# Tuning a minibinder against a Pseudoalteromonas orphan protein

The target was an orphan protein from the bacterium Pseudoalteromonas, or possibly one domain of it. Its binding site was mostly helical, a surface of aromatic residues, leucines and glycines with some polar groups among them.

Target sequence: MKKFLPLLFLFSVPVYAEDVFFTSDKASSQFEFNTRCWAYAQIAEEPESVVDYYKNKARKEKFTEFQEGLNVGYASGFIKSGSMLLEISKTEAAQLVFNSTCKK

Starting 71-residue minibinder: EEFELDFFSNGGSAKHVEDFIVFVVQVSLKLGKKPEEIRKLLEKVVEAFKKEGYDTEFAEKLVEKYLKKIQ

At the start, the binder's N-terminal loop lay along the target from Tyr74 to Leu85, while its first helix covered target Phe78, Gly82, Leu85 and Leu86. A script chose the substitutions, and each mutant was compared with its parent, the best design up to that point. All structures and effects on binding were computed, and none was tested experimentally.

## 1. S28A+K30R+L41K

With S28A+K30R+L41K, the complex was predicted to form more readily. Binder Lys41 kept leucine's contact with target Leu85 and added a hydrogen bond to its backbone, as suits a long carbon chain tipped with an amine. Binder Arg30 settled against target Leu96, which lysine had only grazed, while Ala28, like serine, just reached target Leu86. Elsewhere, contacts appeared at target Phe22 and one with Ile88 disappeared. No substitution could be credited alone, and all three were carried forward.

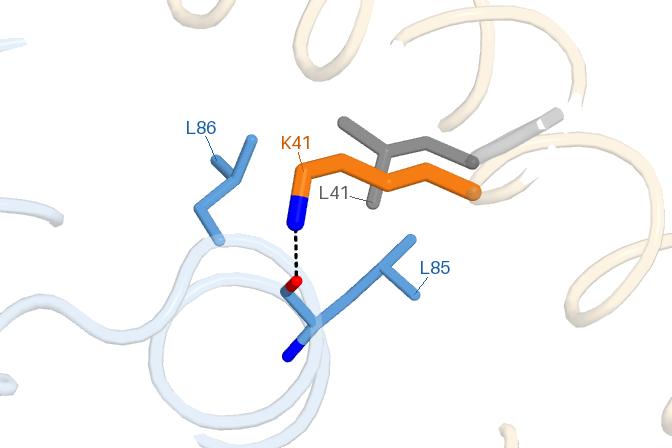
L41K beside target Leu85 and Leu86, with the old side chain gray, the new one orange and target residues blue. These views use one predicted model apiece and draw its polar contacts as dashes; the text follows the consensus of the predictions, so the two can differ.

## 2. F3Y+Q26Y

The calculations indicated that F3Y+Q26Y disfavored complex formation. Binder Tyr3 retained its packing against target Ser81 and Leu85 and added a hydrogen bond to the Ser81 backbone. Binder Tyr26, however, gave up glutamine's packing and hydrogen bond at target Phe22 for a faint contact with Leu96, and the binder shifted. The losses may have outweighed the gain, and the parent stayed.

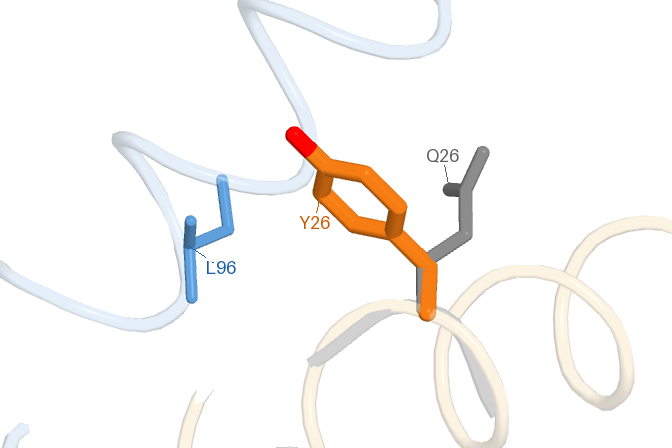
Q26Y near target Leu96, with the old binder overlaid on the new pose.

## 3. K44L

K44L was flagged as probably looser than the parent in predicted binding, and was dropped. Both lysine and leucine rested against target Leu85, so the more hydrophobic side chain found no new partner. The binder moved, and its Gln26 and Tyr66 lost contact with target Phe22, which may explain the decline.

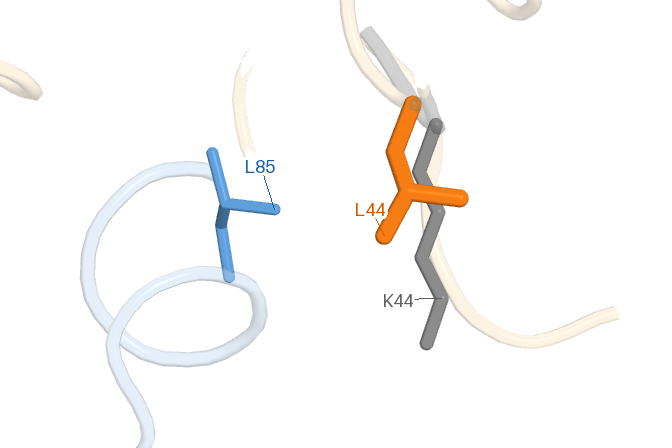
K44L beside target Leu85.

## 4. A28Y+R30W

When the binder took on A28Y+R30W, the complex was predicted to form far less readily. Binder Tyr28 pressed against target Leu86, which alanine had only brushed, and Trp30 reached target Leu8 as well as Leu96. Binder Lys41 even gained a salt bridge to target Glu87. But the binder was displaced and lost contacts with target Phe22, suggesting that the bulky rings fitted only at a cost to the wider interface. Neither was kept.

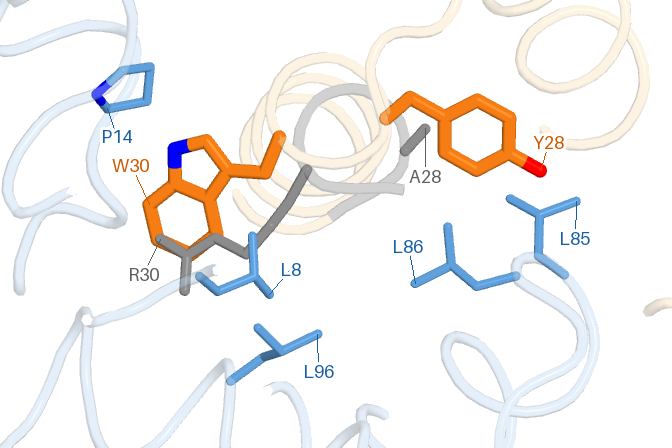
A28Y and R30W with target Leu8, Pro14, Leu85, Leu86 and Leu96.

## 5. E1R+E4K+F23A

In the calculations, E1R+E4K+F23A worked against complex formation, so the parent stood. Binder Phe23 had spanned target Phe78, Leu86, Leu96 and Val97, whereas alanine reached only Phe78. Binder Lys4 preserved the backbone hydrogen bond to target Ser81, and Arg1 merely skimmed target Met84. Uncovering the hydrophobic patch was the likeliest cause, although F23A was never tried alone.

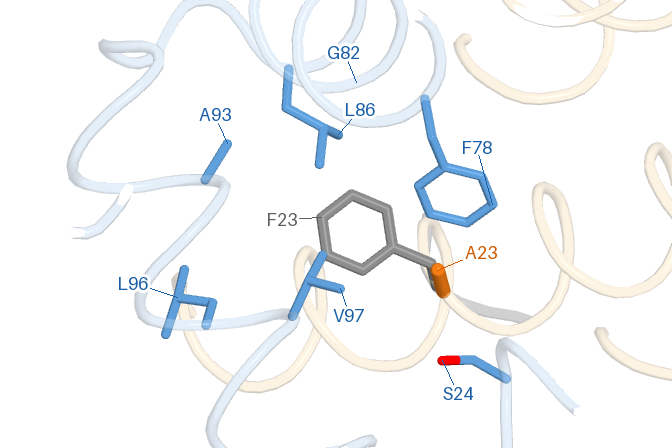
F23A among target residues including Phe78, Leu86, Leu96 and Val97.

## 6. K41W+K69N

The prediction for K41W+K69N was much looser binding than the parent's, and the pair was discarded. Binder Lys41 had packed against and hydrogen-bonded to target Leu85, and binder Lys69 had rested on target Phe22. The mutant could not be placed reliably, so there were no new contacts to show which substitution was responsible.

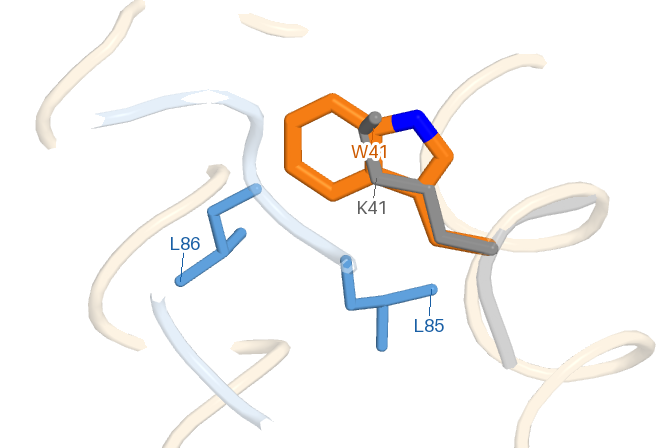
K41W near target Leu85 and Leu86, with the mutant overlaid on the parent's pose.

## 7. A28K

With A28K alone, the complex was expected to form far less readily. Binder Ala28 had sat just within reach of target Leu86, and the lysine mutant had no dependable binding position. Together with the earlier tyrosine mutant, this suggested that position 28 had little room for a large side chain. Alanine stayed.

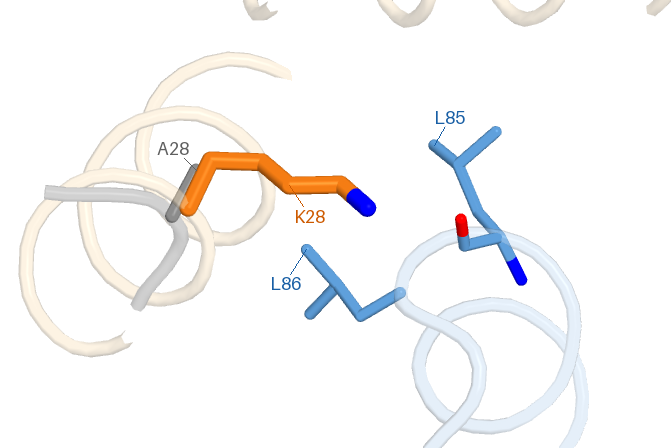
A28K near target Leu85 and Leu86, with the mutant placed in the parent's pose.

## 8. H16D

The calculations indicated that H16D favored complex formation. Binder His16 had leaned on target Tyr74, and aspartate kept that contact while adding a hydrogen bond. A carboxylate is a good acceptor for a tyrosine hydroxyl, and its charge may also have suited nearby target Lys26 and Arg36. Although contacts with target Phe22 were lost, this mutant became the parent.

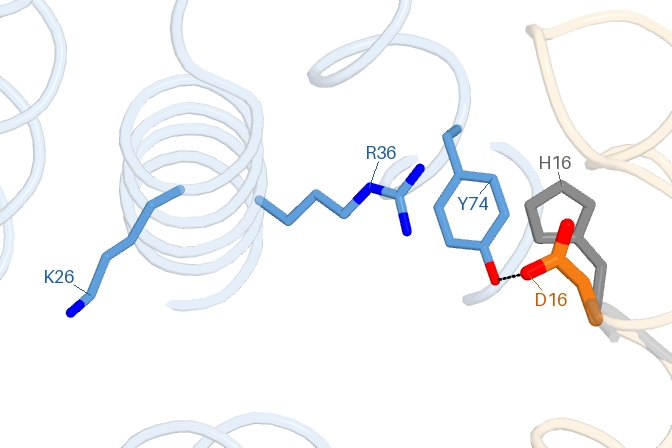
H16D with target Lys26, Arg36 and Tyr74.

## 9. D6E+N10D

D6E+N10D came out of the modeling as probably looser than the parent and was set aside. Binder Glu6 still lay against target Gly77 and Lys80 but, despite having the same charge, lost aspartate's salt bridge to Lys80. Binder Asp10 let go of target Gly73 and Tyr74, which asparagine had touched, and the binder shifted. Either loss could have mattered.

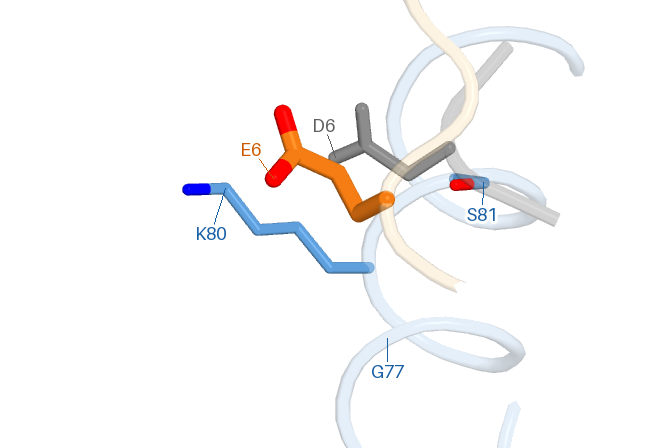
D6E with target Gly77, Lys80 and Ser81.

## 10. D6Y

Given D6Y, the binder was predicted to form its complex less readily. Tyrosine extended the packing from target Gly77 and Lys80 to Ser81 and Met84, but could not replace the salt bridge to Lys80. As the binder moved, its Phe23 also slipped off target Ala93 and Leu96. The added packing apparently did not compensate, and the parent was retained.

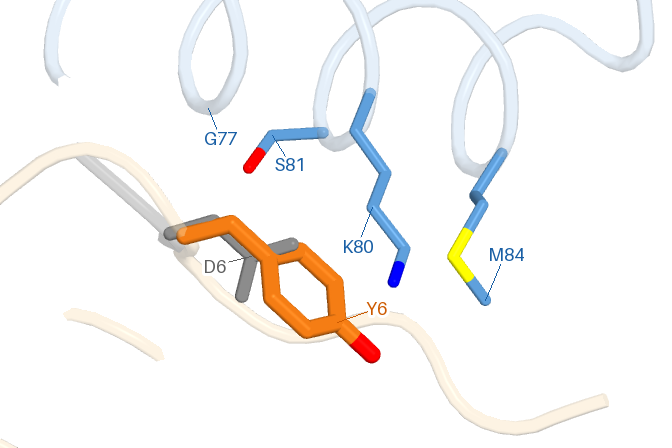
D6Y with target Gly77, Lys80, Ser81 and Met84, the old binder overlaid on the new pose.

## 11. D6H+G12Y+F20E

By calculation, D6H+G12Y+F20E strongly disfavored complex formation, and it was rejected. No trustworthy arrangement emerged. Binder Phe20 had covered target Phe78, Ser81, Gly82 and Leu85, a largely nonpolar surface where burying glutamate would probably be costly. Losing the binder's Asp6 salt bridge, or its flexible Gly12 near target Tyr74, could also have contributed.

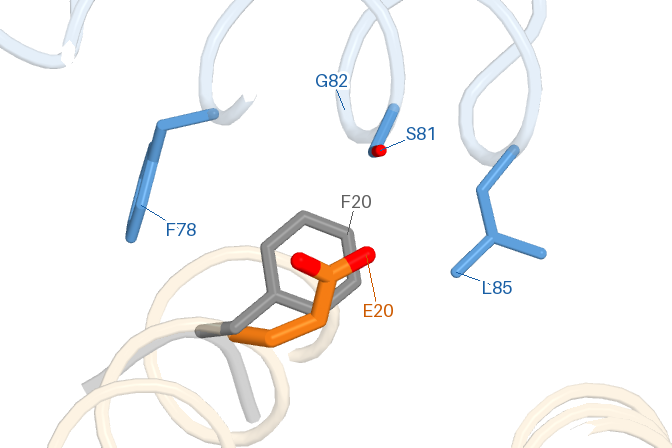
F20E with target Phe78, Ser81, Gly82 and Leu85, the mutant overlaid on the parent's pose.

## 12. F7W

F7W was flagged by the prediction as probably looser than the parent. Binder Phe7 had contacted target Tyr74 and Phe78, and tryptophan added packing and hydrogen bonds at Gly77 and Ser81. Yet the binder repositioned, and its Asp6 lost both its packing and its salt bridge to target Lys80. The larger ring seemed to gain at its neighbor's expense, and Phe7 stayed.

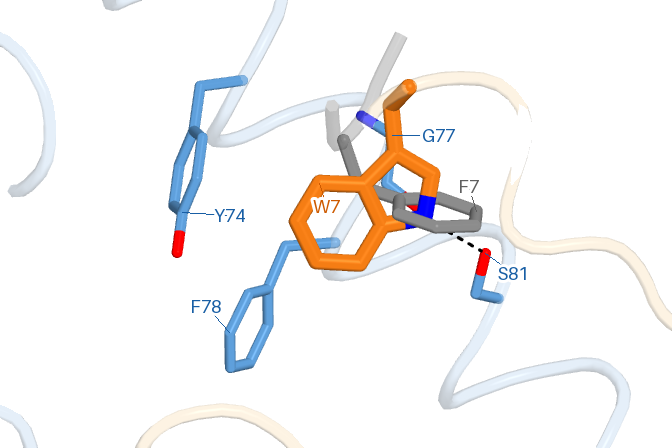
F7W with target Tyr74, Gly77, Phe78 and Ser81.

## 13. D6Y+N10F+Q26S

With D6Y+N10F+Q26S, the complex was expected to form more readily, and this mutant became the parent. Binder Tyr6 again traded a salt bridge for broader packing, but this time binder Glu1 paired with target Lys80. Binder Phe10 replaced asparagine against target Gly73 and Tyr74, where glycine leaves room for a flat ring. Binder Ser26 met target Phe21, whereas the parent's glutamine had no stable partner. Since D6Y alone had fared worse, the benefit presumably depended on N10F, Q26S or both.

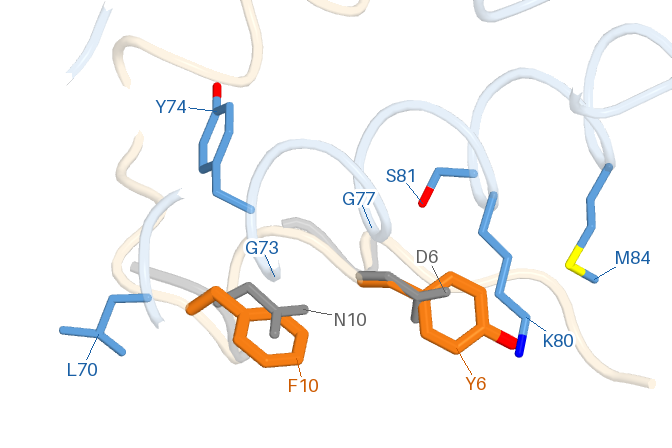
D6Y and N10F with target residues including Gly73, Tyr74, Lys80 and Met84, the old binder overlaid on the new pose.

## 14. Y6Q+F20Y

The calculations indicated that Y6Q+F20Y greatly disfavored complex formation, so neither was kept. Of tyrosine's partners, binder Gln6 retained only target Lys80. Binder Tyr20 hydrogen-bonded to the backbone of target Ser81 and Gly82 but lost phenylalanine's packing on Gly82 and Leu85. The binder's Glu1 salt bridge also vanished. The new hydrogen bonds appeared to be poor compensation, though the two substitutions could not be judged separately.

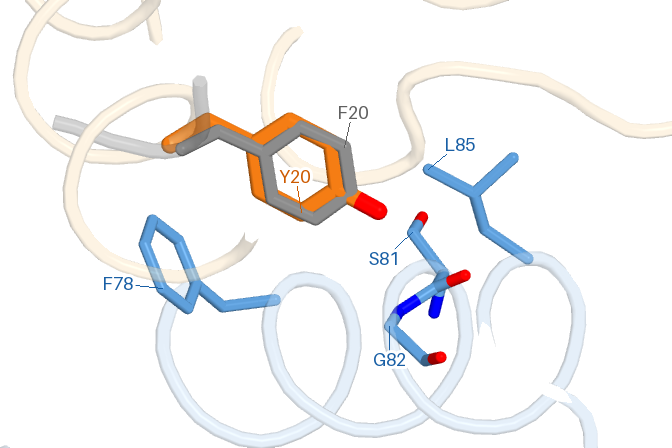
F20Y with target Phe78, Ser81, Gly82 and Leu85.

## 15. D16R+V27E

Modeling marked D16R+V27E as probably far looser than the parent, which stayed in place. Without a credible binding position, only the old contacts offered clues. Binder Arg16 replaced the aspartate bonded to target Tyr74 and may have been repelled by target Arg36. Binder Glu27 put a charge where valine had nestled against target Leu86 and Leu96.

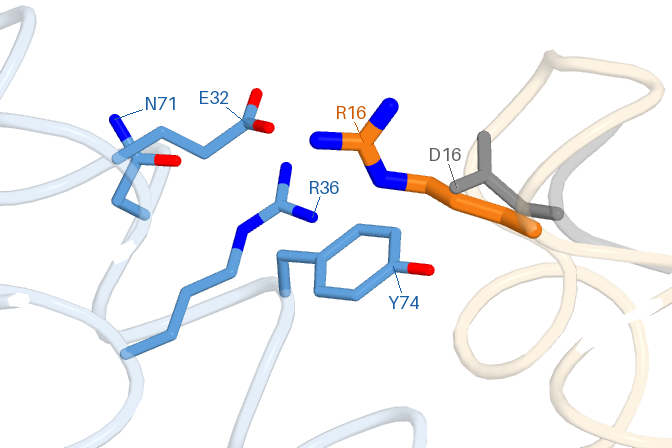
D16R with target Glu32, Arg36, Asn71 and Tyr74, the mutant placed in the parent's pose.

## 16. F8L+L31K

After F8L+L31K, the complex was predicted to form more readily, and both substitutions were kept. Binder Leu31 had only grazed target Leu86 and Ile88, whereas lysine made a salt bridge with target Glu92. Binder position 8 had no lasting target contact before or after, although neighboring Phe7 gained one with target Ser81. The charge pair was the simpler explanation, but an indirect effect of F8L remained possible.

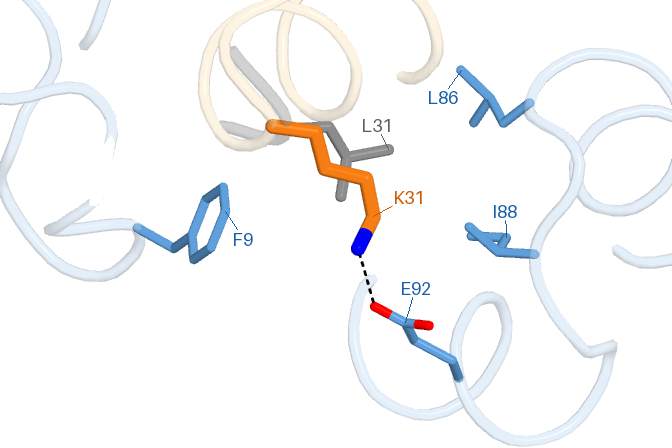
L31K with target Phe9, Leu86, Ile88 and Glu92.

## What this target wants from a binder

Mutant 16 was the best design overall and was predicted to be far better than the start. It carried D6Y+F8L+N10F+H16D+Q26S+S28A+K30R+L31K+L41K.

Final sequence: EEFELYFLSFGGSAKDVEDFIVFVVSVALRKGKKPEEIRKKLEKVVEAFKKEGYDTEFAEKLVEKYLKKIQ

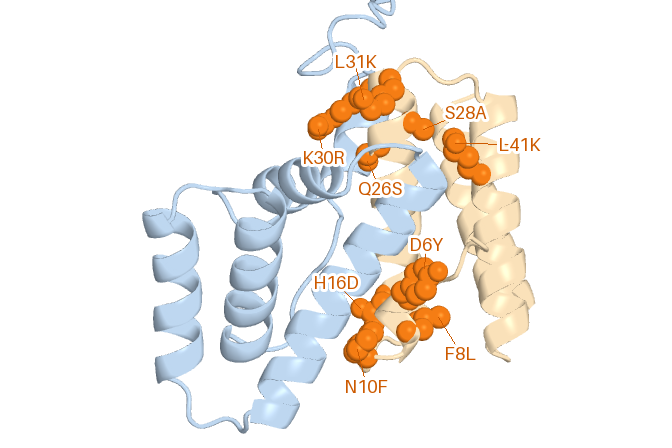
The final complex, with the target pale blue, the binder pale orange and side chains that differ from the start as orange spheres.

The predictions favored a hydrophobic center, with binder Phe20, Phe23, Val24 and Val27 covering the patch around target Phe78, Leu85, Leu86 and Leu96. Beside it, they favored an aromatic loop, with binder Phe3, Tyr6, Phe7 and Phe10 lining the target helix from Gly73 to Leu85, although Tyr6 was accepted only alongside other substitutions. At the edges, the favored designs matched polar side chains to specific partners: binder Asp16 to target Tyr74, binder Lys31 to target Glu92, and binder Lys41 to the backbone of target Leu85.

The predictions argued against a large residue at binder position 28, tryptophan at 7 and leucine at 44. Less certainly, because the evidence came from combined substitutions, they disfavored shrinking binder Phe23 or putting polar groups at positions 20 and 27. Extra contacts were generally not favored when they moved the binder and cost it interactions it already had.